# Designing a minibinder for a DUF2019 domain-containing protein

The target is a DUF2019 domain-containing protein from Eubacteriales.

Target sequence: MDGIQQIIQDFIEASIKQEEATLAGKHKVMNKRYSEIKDLTAKLRELGDNSLEVLIPLLSHENSYVRYNASFAIIPINPEKAKEVIKEISQQKSSIGFTAMMVLRELENGNLKLMHKFDIFG

Starting binder: MEFSEEDEELIEEALEFFRDENKSREERRRILRNAFGILAADIGIPPGRLEVMDRVVEVVIEELEELDE

A model of the two together, with the target as the first chain:
Amino acid sequence: MDGIQQIIQDFIEASIKQEEATLAGKHKVMNKRYSEIKDLTAKLRELGDNSLEVLIPLLSHENSYVRYNASFAIIPINPEKAKEVIKEISQQKSSIGFTAMMVLRELENGNLKLMHKFDIFG
Amino acid sequence: MEFSEEDEELIEEALEFFRDENKSREERRRILRNAFGILAADIGIPPGRLEVMDRVVEVVIEELEELDE
């Protein structure tokens, strides 16, 4: 299995485990999965700016945490598509739906310039 | 006035989100704090903003309890 395909599989798995931990109230596990997702995104960025495009098919994944994490990760390369997906998630009456609503408001309220310069890895 | 217009709109949307949900006080607080935690980590919110968000959480919780009565 090539390294990019392994990163995509790990990204999906971490997002699903993030959901499970969030629903179970397991904050330590939530934080670990969240850090793992950021590490995987950083690995893709190290391969080149175009490599974040491999996450675009995940914007149609059945799991909303997968869609959220993928949409946020691609903001540097396609902010309009990212916001579209985040808005769709925000319409759900769920924990991730509320999170998406909060994130969307910050992106629309003038943090776009900060996101333009924001390094997802840090 | 202690809250900006944006923060007051956020309070109203959170009230609408929880209004027709049967969720405990603790679950409501957890959902709100998880959202703010992700927001802080993903967007990089200024430190003072997080303190305002904690106040937003408590205002929302208190107003929901008033509506439930």

All structures and binding outcomes here are computer predictions, not measurements.

## Round 1: Glu6→Asn and Ala35→Asn

Is binding gained or reduced with this pair?

Result: Reduced, in the prediction.

The binder's Glu6, in helix 1, only grazes target Asn109, while Ala35, in helix 2, sits against target Phe98 and Thr99. The variant cannot be placed reliably on the target. A larger, polar amide may fit poorly in alanine's space, though the two substitutions cannot be judged separately.

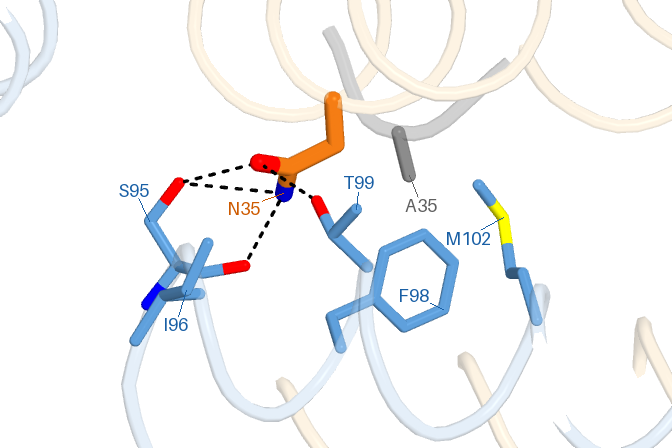
Ala35→Asn near target Phe98 and Thr99, with the old side chain gray, the new one orange and target residues blue. Dashes in these pictures mark polar contacts in a single prediction; the text goes by what most predictions agree on, which may be fewer bonds.

## Round 2: Asp20→Met and Ala35→Leu

How does this variant fare against the running best?

Result: It is predicted to fare worse.

Binder Asp20 lies in a loop with no lasting hold on the target. Leucine keeps position 35 nonpolar, which should suit target Phe98, yet no dependable complex emerges. Bulk at 35 is a plausible cause, although Met20 may contribute.

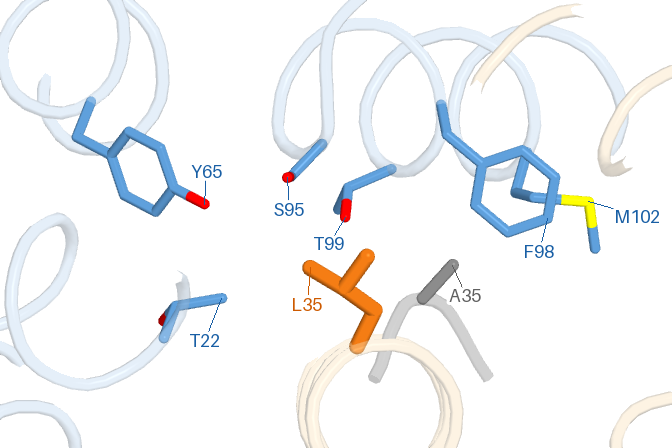
Ala35→Leu beside target Phe98, Thr99 and Met102.

## Round 3: Asp20→Glu

Is this substitution bad news for binding?

Result: No, the predicted news is neutral.

The longer glutamate forms a salt bridge with target Lys93 that aspartate lacks. The binder also shifts, bringing its Arg30 against target Gly25. Salt bridges between loops often add little because water competes for both charges, which may apply here. Asp20 stays.

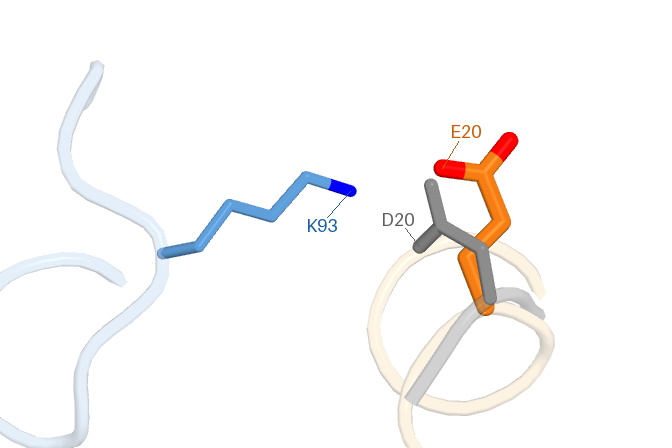
Asp20→Glu with target Lys93.

## Round 4: Ile43→Val

How does this change affect the favourability of binding?

Result: It is about the same in the model.

Binder Ile43, in the loop after helix 2, rests against target Phe72 and Leu107. The shorter valine meets target Glu106 and Asn111 instead. As the binder moves, its Glu9 loses a salt bridge to target Arg105, and its Glu6 nears the like-charged target Glu106. The contacts do not explain why this costs so little. Ile43 stays.

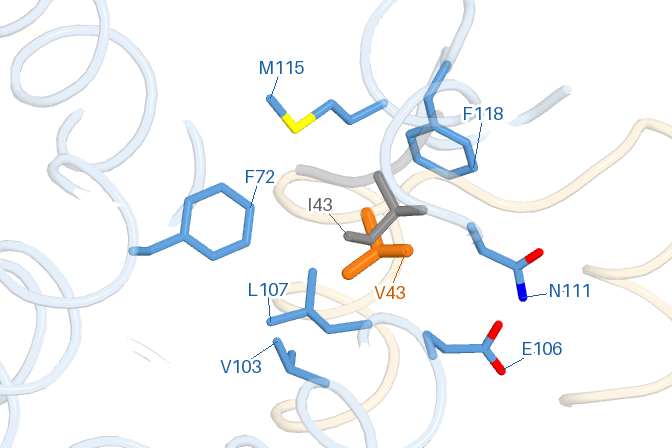
Ile43→Val among target Phe72, Glu106, Leu107 and Asn111.

## Round 5: Asn34→Val and Ala35→Val

Which direction does binding move with these valines?

Result: Downward, by prediction.

In the running best, binder Asn34 touches target Met30, and Ala35 meets target Phe98 and Thr99. With both replaced, the binding position becomes uncertain. Valine branches close to the backbone, so it could crowd the target or weaken helix 2. Either substitution could be responsible.

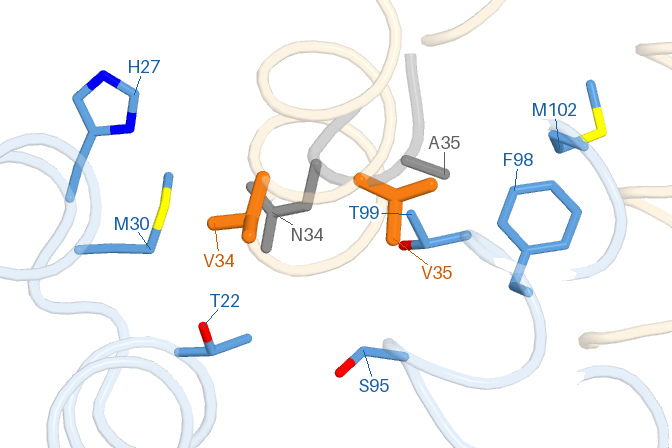
Asn34→Val and Ala35→Val near target Met30, Phe98 and Thr99.

## Round 6: Ala35→Met

Is binding lower or higher after this substitution?

Result: Predicted binding is lower.

Here position 35 changes alone, and again the model finds no convincing arrangement. Methionine is flexible, nonpolar and comfortable in helices, so size is the likeliest problem. Together with the asparagine, leucine and valine variants, this suggests that target Phe98 and Thr99 leave little room beyond alanine's methyl group.

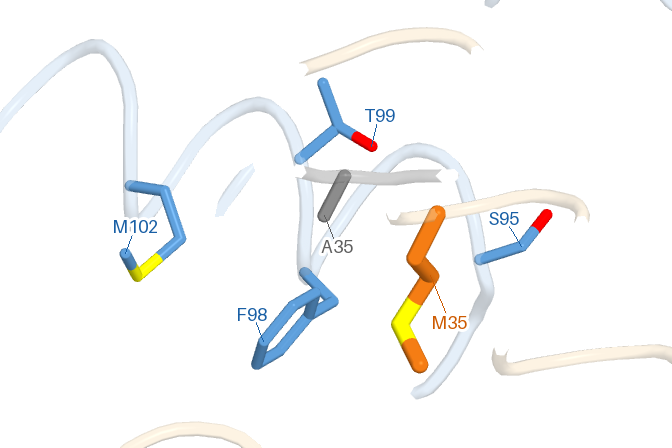
Ala35→Met next to target Phe98, Thr99 and Met102.

## Round 7: Asp20→Phe and Gly44→Tyr

Is binding gained or reduced with these aromatic residues?

Result: Neither; the prediction is essentially unchanged.

Both positions lie in binder loops. Asp20 has no regular partner on the target, and Gly44 only brushes target Phe118. Neither new ring finds a stable contact, so their extra surface seems to go unused. Binder Asp42 also loses its salt bridge to target Lys38, at no apparent cost. The pair is not kept.

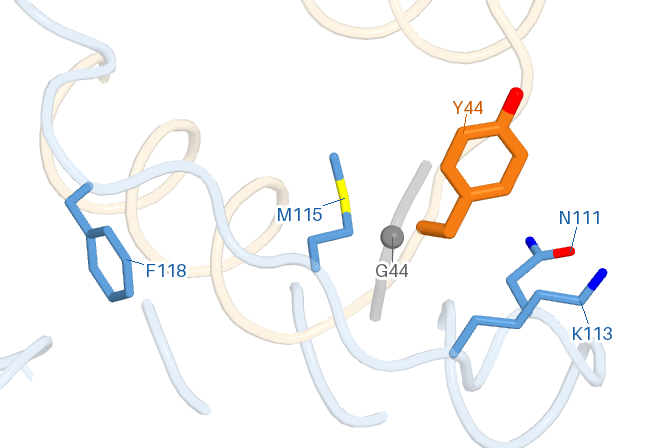
Gly44→Tyr near target Lys113, Met115 and Phe118.

## Round 8: Glu6→Thr

How does this variant compare with the running best?

Result: It is expected to fare about equally.

Threonine gives up the faint contact between binder Glu6 and target Asn109 and makes no lasting replacement. Position 6 appears peripheral, which also points toward Asn35 as the likelier source of trouble in round 1. Glu6 stays.

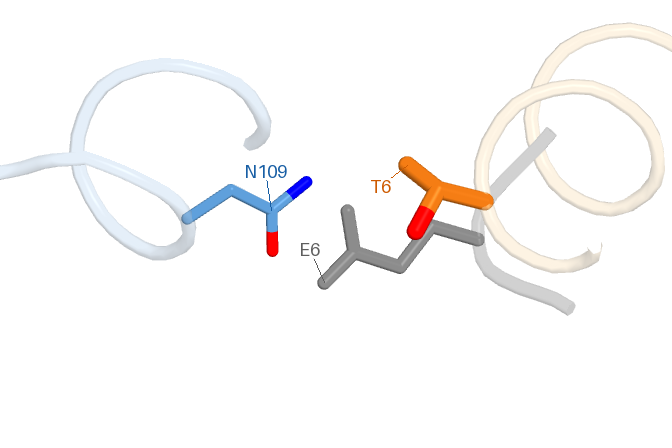
Glu6→Thr with target Asn109.

## Round 9: Phe17→Leu and Phe36→Leu

Are these substitutions bad news for binding?

Result: Yes, predicted binding suffers.

Binder Phe17, in helix 1, lies against target Lys93, Ser94 and Phe98, with a backbone hydrogen bond to Lys93. Binder Phe36, in helix 2, covers target Met102. The variant has no trustworthy placement. Leucine lacks the reach and flat face of a ring, so at least one of these phenylalanines probably supports the interface or the binder's fold.

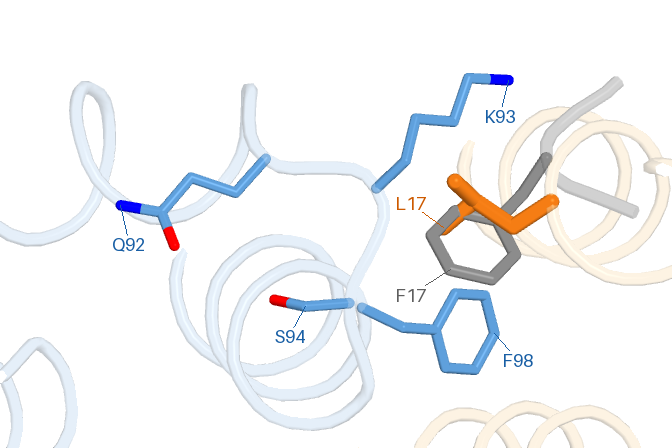
Phe17→Leu near target Lys93, Ser94 and Phe98, with the variant overlaid on the earlier design's pose.

## Round 10: Ala41→Ser

What happens to the favourability of binding with this change?

Result: It is predicted to be largely unaffected.

Binder Ala41, late in helix 2, touches target Tyr34, and serine does the same. The side chains are similar in size, and the added hydroxyl finds no hydrogen bond to the target, which may explain the tie. Ala41 stays.

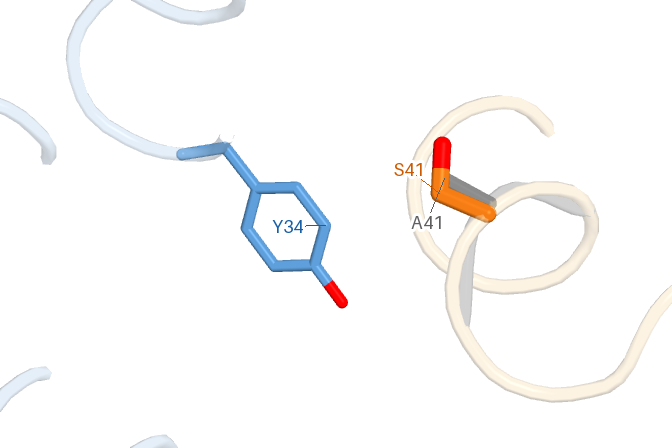
Ala41→Ser beside target Tyr34.

## Round 11: Ala35→Gly and Ile38→Leu

Which way does binding move with this pair?

Result: Upward, in the prediction.

Binder Gly35 trades alanine's contacts with target Phe98 and Thr99 for a backbone hydrogen bond to Thr99. Binder Ile38 touches target Tyr68 and Thr99, whereas Leu38 nestles among target Gln18, Thr22, Met30, Tyr65, Ser95, Ile96 and Thr99. The binder shifts, gaining a backbone hydrogen bond between its Ile31 and target Ser95 but losing the salt bridge from its Asp42 to target Lys38.

Removing the methyl group may let helix 2 approach more closely, while leucine's more distant branch may fill the pocket better. Neither is tested alone, and both enter the new running best.

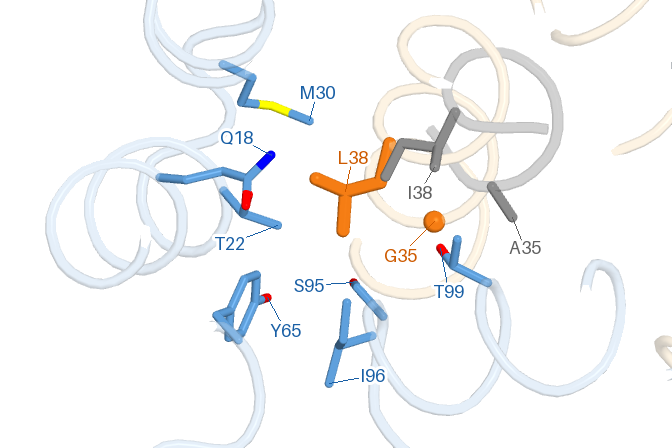
Ala35→Gly and Ile38→Leu among target Gln18, Met30, Tyr65 and Thr99.

## Round 12: Glu21→Lys and Arg49→Ile

Is binding lower or higher after these substitutions?

Result: Lower, according to the model.

Binder loop residue 21 touches target Lys93 before and after, though lysine brings a like charge. In the running best, binder Arg49, in helix 3, lies along the target's tail from Asp119 to Gly122 and hydrogen bonds to the backbone of Ile120 and Phe121. The shorter, nonpolar isoleucine retains none of this. Binder Phe36 and Met53 also leave target Phe118, and binder Leu39 leaves target Leu114. Releasing the tail may explain the drop, but the charge reversal could share the blame.

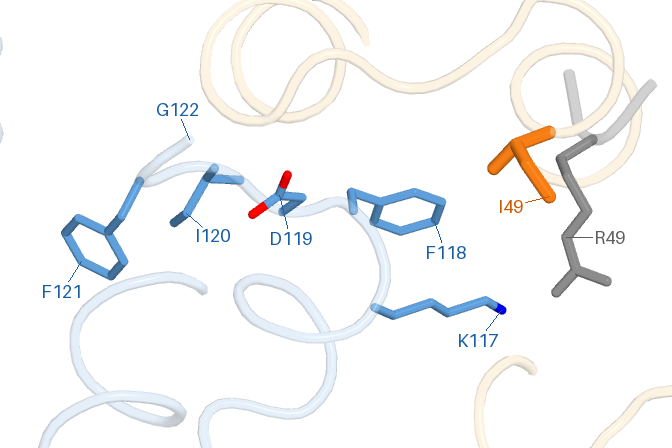
Arg49→Ile beside the target's tail, from Lys117 to Gly122.

## Round 13: Phe17→Tyr

Is binding gained or reduced with this substitution?

Result: Neither; modelled binding stays about level.

Binder Tyr17 preserves the ring's contacts with target Lys93, Gly97, Phe98 and Met101, and adds hydrogen bonding to the backbone of target Ser90, Gln92, Gly97 and Phe98. Elsewhere, the binder loses contact with target Leu114, Lys117 and Phe118. Those losses, or the cost of stripping water from the hydroxyl, may cancel the benefit. Phe17 stays.

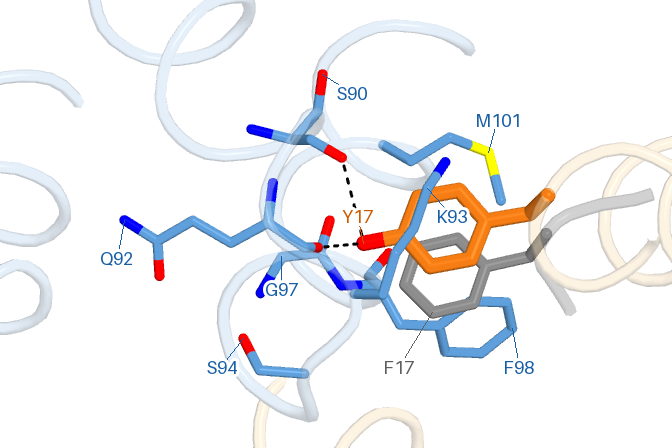
Phe17→Tyr among target Ser90, Gln92, Lys93, Gly97 and Phe98.

## Round 14: Leu39→Tyr

How does this variant fare against the running best?

Result: It is predicted to fare far better.

Binder Leu39, in helix 2, touches target Met102, Leu114 and Phe118. Tyrosine instead lies along a target helix, across Met102, Val103 and Glu106, and hydrogen bonds to Glu106. The binder resettles, with its Leu38 reaching target Tyr34 and its Glu6 forming a backbone hydrogen bond to target Arg105, albeit close to the like-charged Glu106. A broad ring plausibly covers this patch better than leucine. Tyr39 joins the running best.

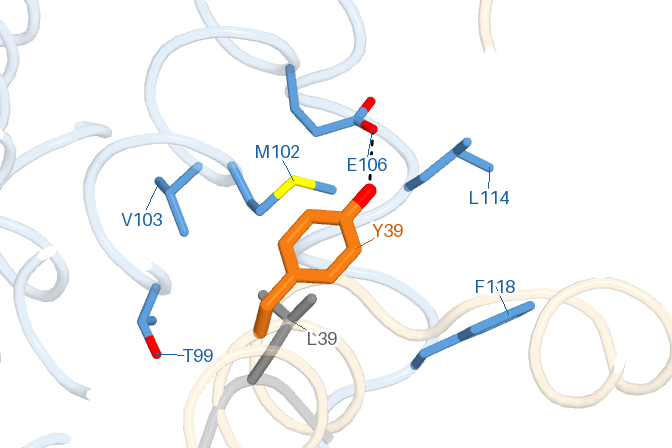
Leu39→Tyr near target Met102, Val103 and Glu106.

## Round 15: Leu10→Phe and Asp42→Leu

Is this pair bad news for binding?

Result: Yes, predicted binding falls sharply.

Position 10, in binder helix 1, touches target Met102 as either residue. Binder Asp42, at the end of helix 2, hydrogen bonds to target Tyr34 and Tyr68 and forms a salt bridge with target Lys38 in the running best. Leucine keeps contact with Tyr34 and Phe72 and has a backbone hydrogen bond to Tyr34, but cannot make those polar side-chain links. Their loss is a plausible cause, although crowding by Phe10 cannot be excluded.

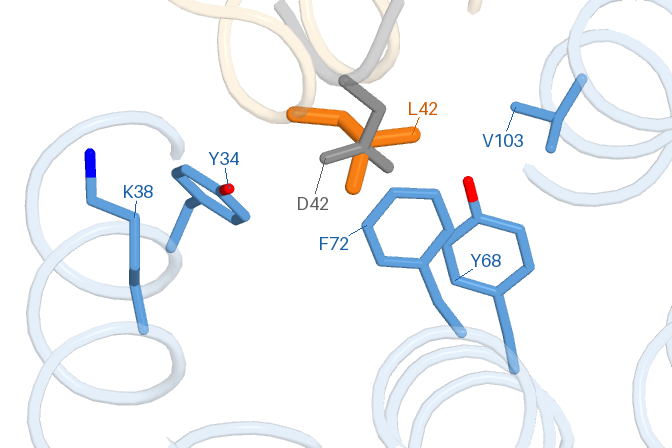
Asp42→Leu among target Tyr34, Lys38, Tyr68 and Phe72.

## Round 16: Tyr39→Phe

How is the favourability of binding affected by this change?

Result: It goes up in the prediction.

Binder Phe39 still covers target Met102, Val103 and Glu106, without the hydrogen bond to Glu106. As the binder shifts, its Leu10 moves from target Met102 to Met101 and Arg105, its Phe17 reaches target Gln91, and its Glu6 no longer sits close to target Glu106. Since both aromatic residues outdo leucine, the ring probably supplies the benefit, and the hydroxyl seems dispensable. Phe39 is kept.

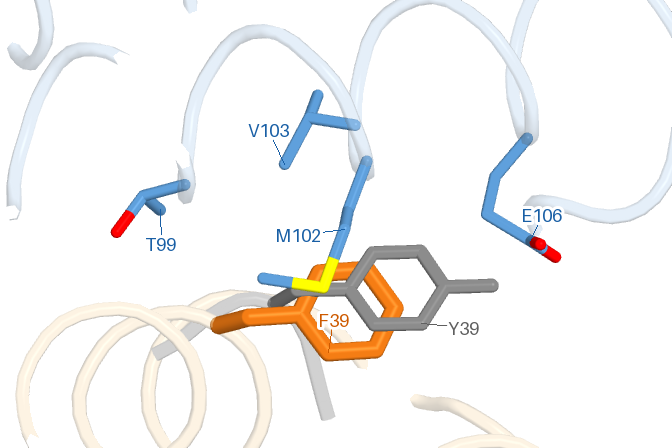
Tyr39→Phe beside target Met102, Val103 and Glu106.

## The best design

The best design carries Ala35→Gly, Ile38→Leu and Leu39→Phe. It is predicted to bind far better than the starting binder, with a confidently modelled interface.

Final sequence: MEFSEEDEELIEEALEFFRDENKSREERRRILRNGFGLFAADIGIPPGRLEVMDRVVEVVIEELEELDE

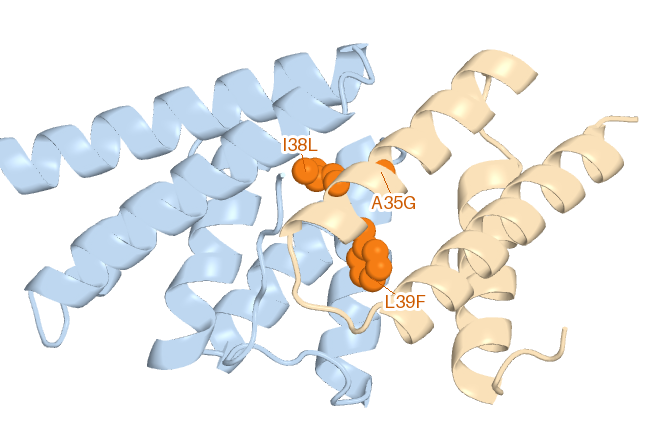
The final complex, with the target pale blue, the binder pale orange and the side chains that differ from the start as orange spheres.

## What this target wants

The predictions favor a close fit between binder helix 2 and the target helix bearing Phe98, Thr99, Met102 and Val103. They prefer a tiny residue at binder position 35, with glycine there accompanied by Leu38 reaching toward target Gln18, Met30 and Tyr65. At binder position 39 they favor an aromatic ring, phenylalanine above tyrosine.

Around this core, the final model places binder Phe17 against the target's Lys93 loop, where tyrosine is also tolerated, and binder Phe36 against target Met102. Binder Glu9 and Glu13 pair with target Arg105, and binder Arg49 with target Glu106. Keeping Asp42 and Arg49 is prudent, although each is replaced only in a paired substitution, and Asp42's salt bridge is absent from the final model.

The predictions argue against anything larger than alanine at binder position 35, against replacing both Phe17 and Phe36 with leucine, and against the pairs Phe10 with Leu42 and Lys21 with Ile49. The changes tried at binder positions 6, 20, 41, 43 and 44 bring no predicted gain, and an added hydrogen bond or salt bridge does not by itself make a better design.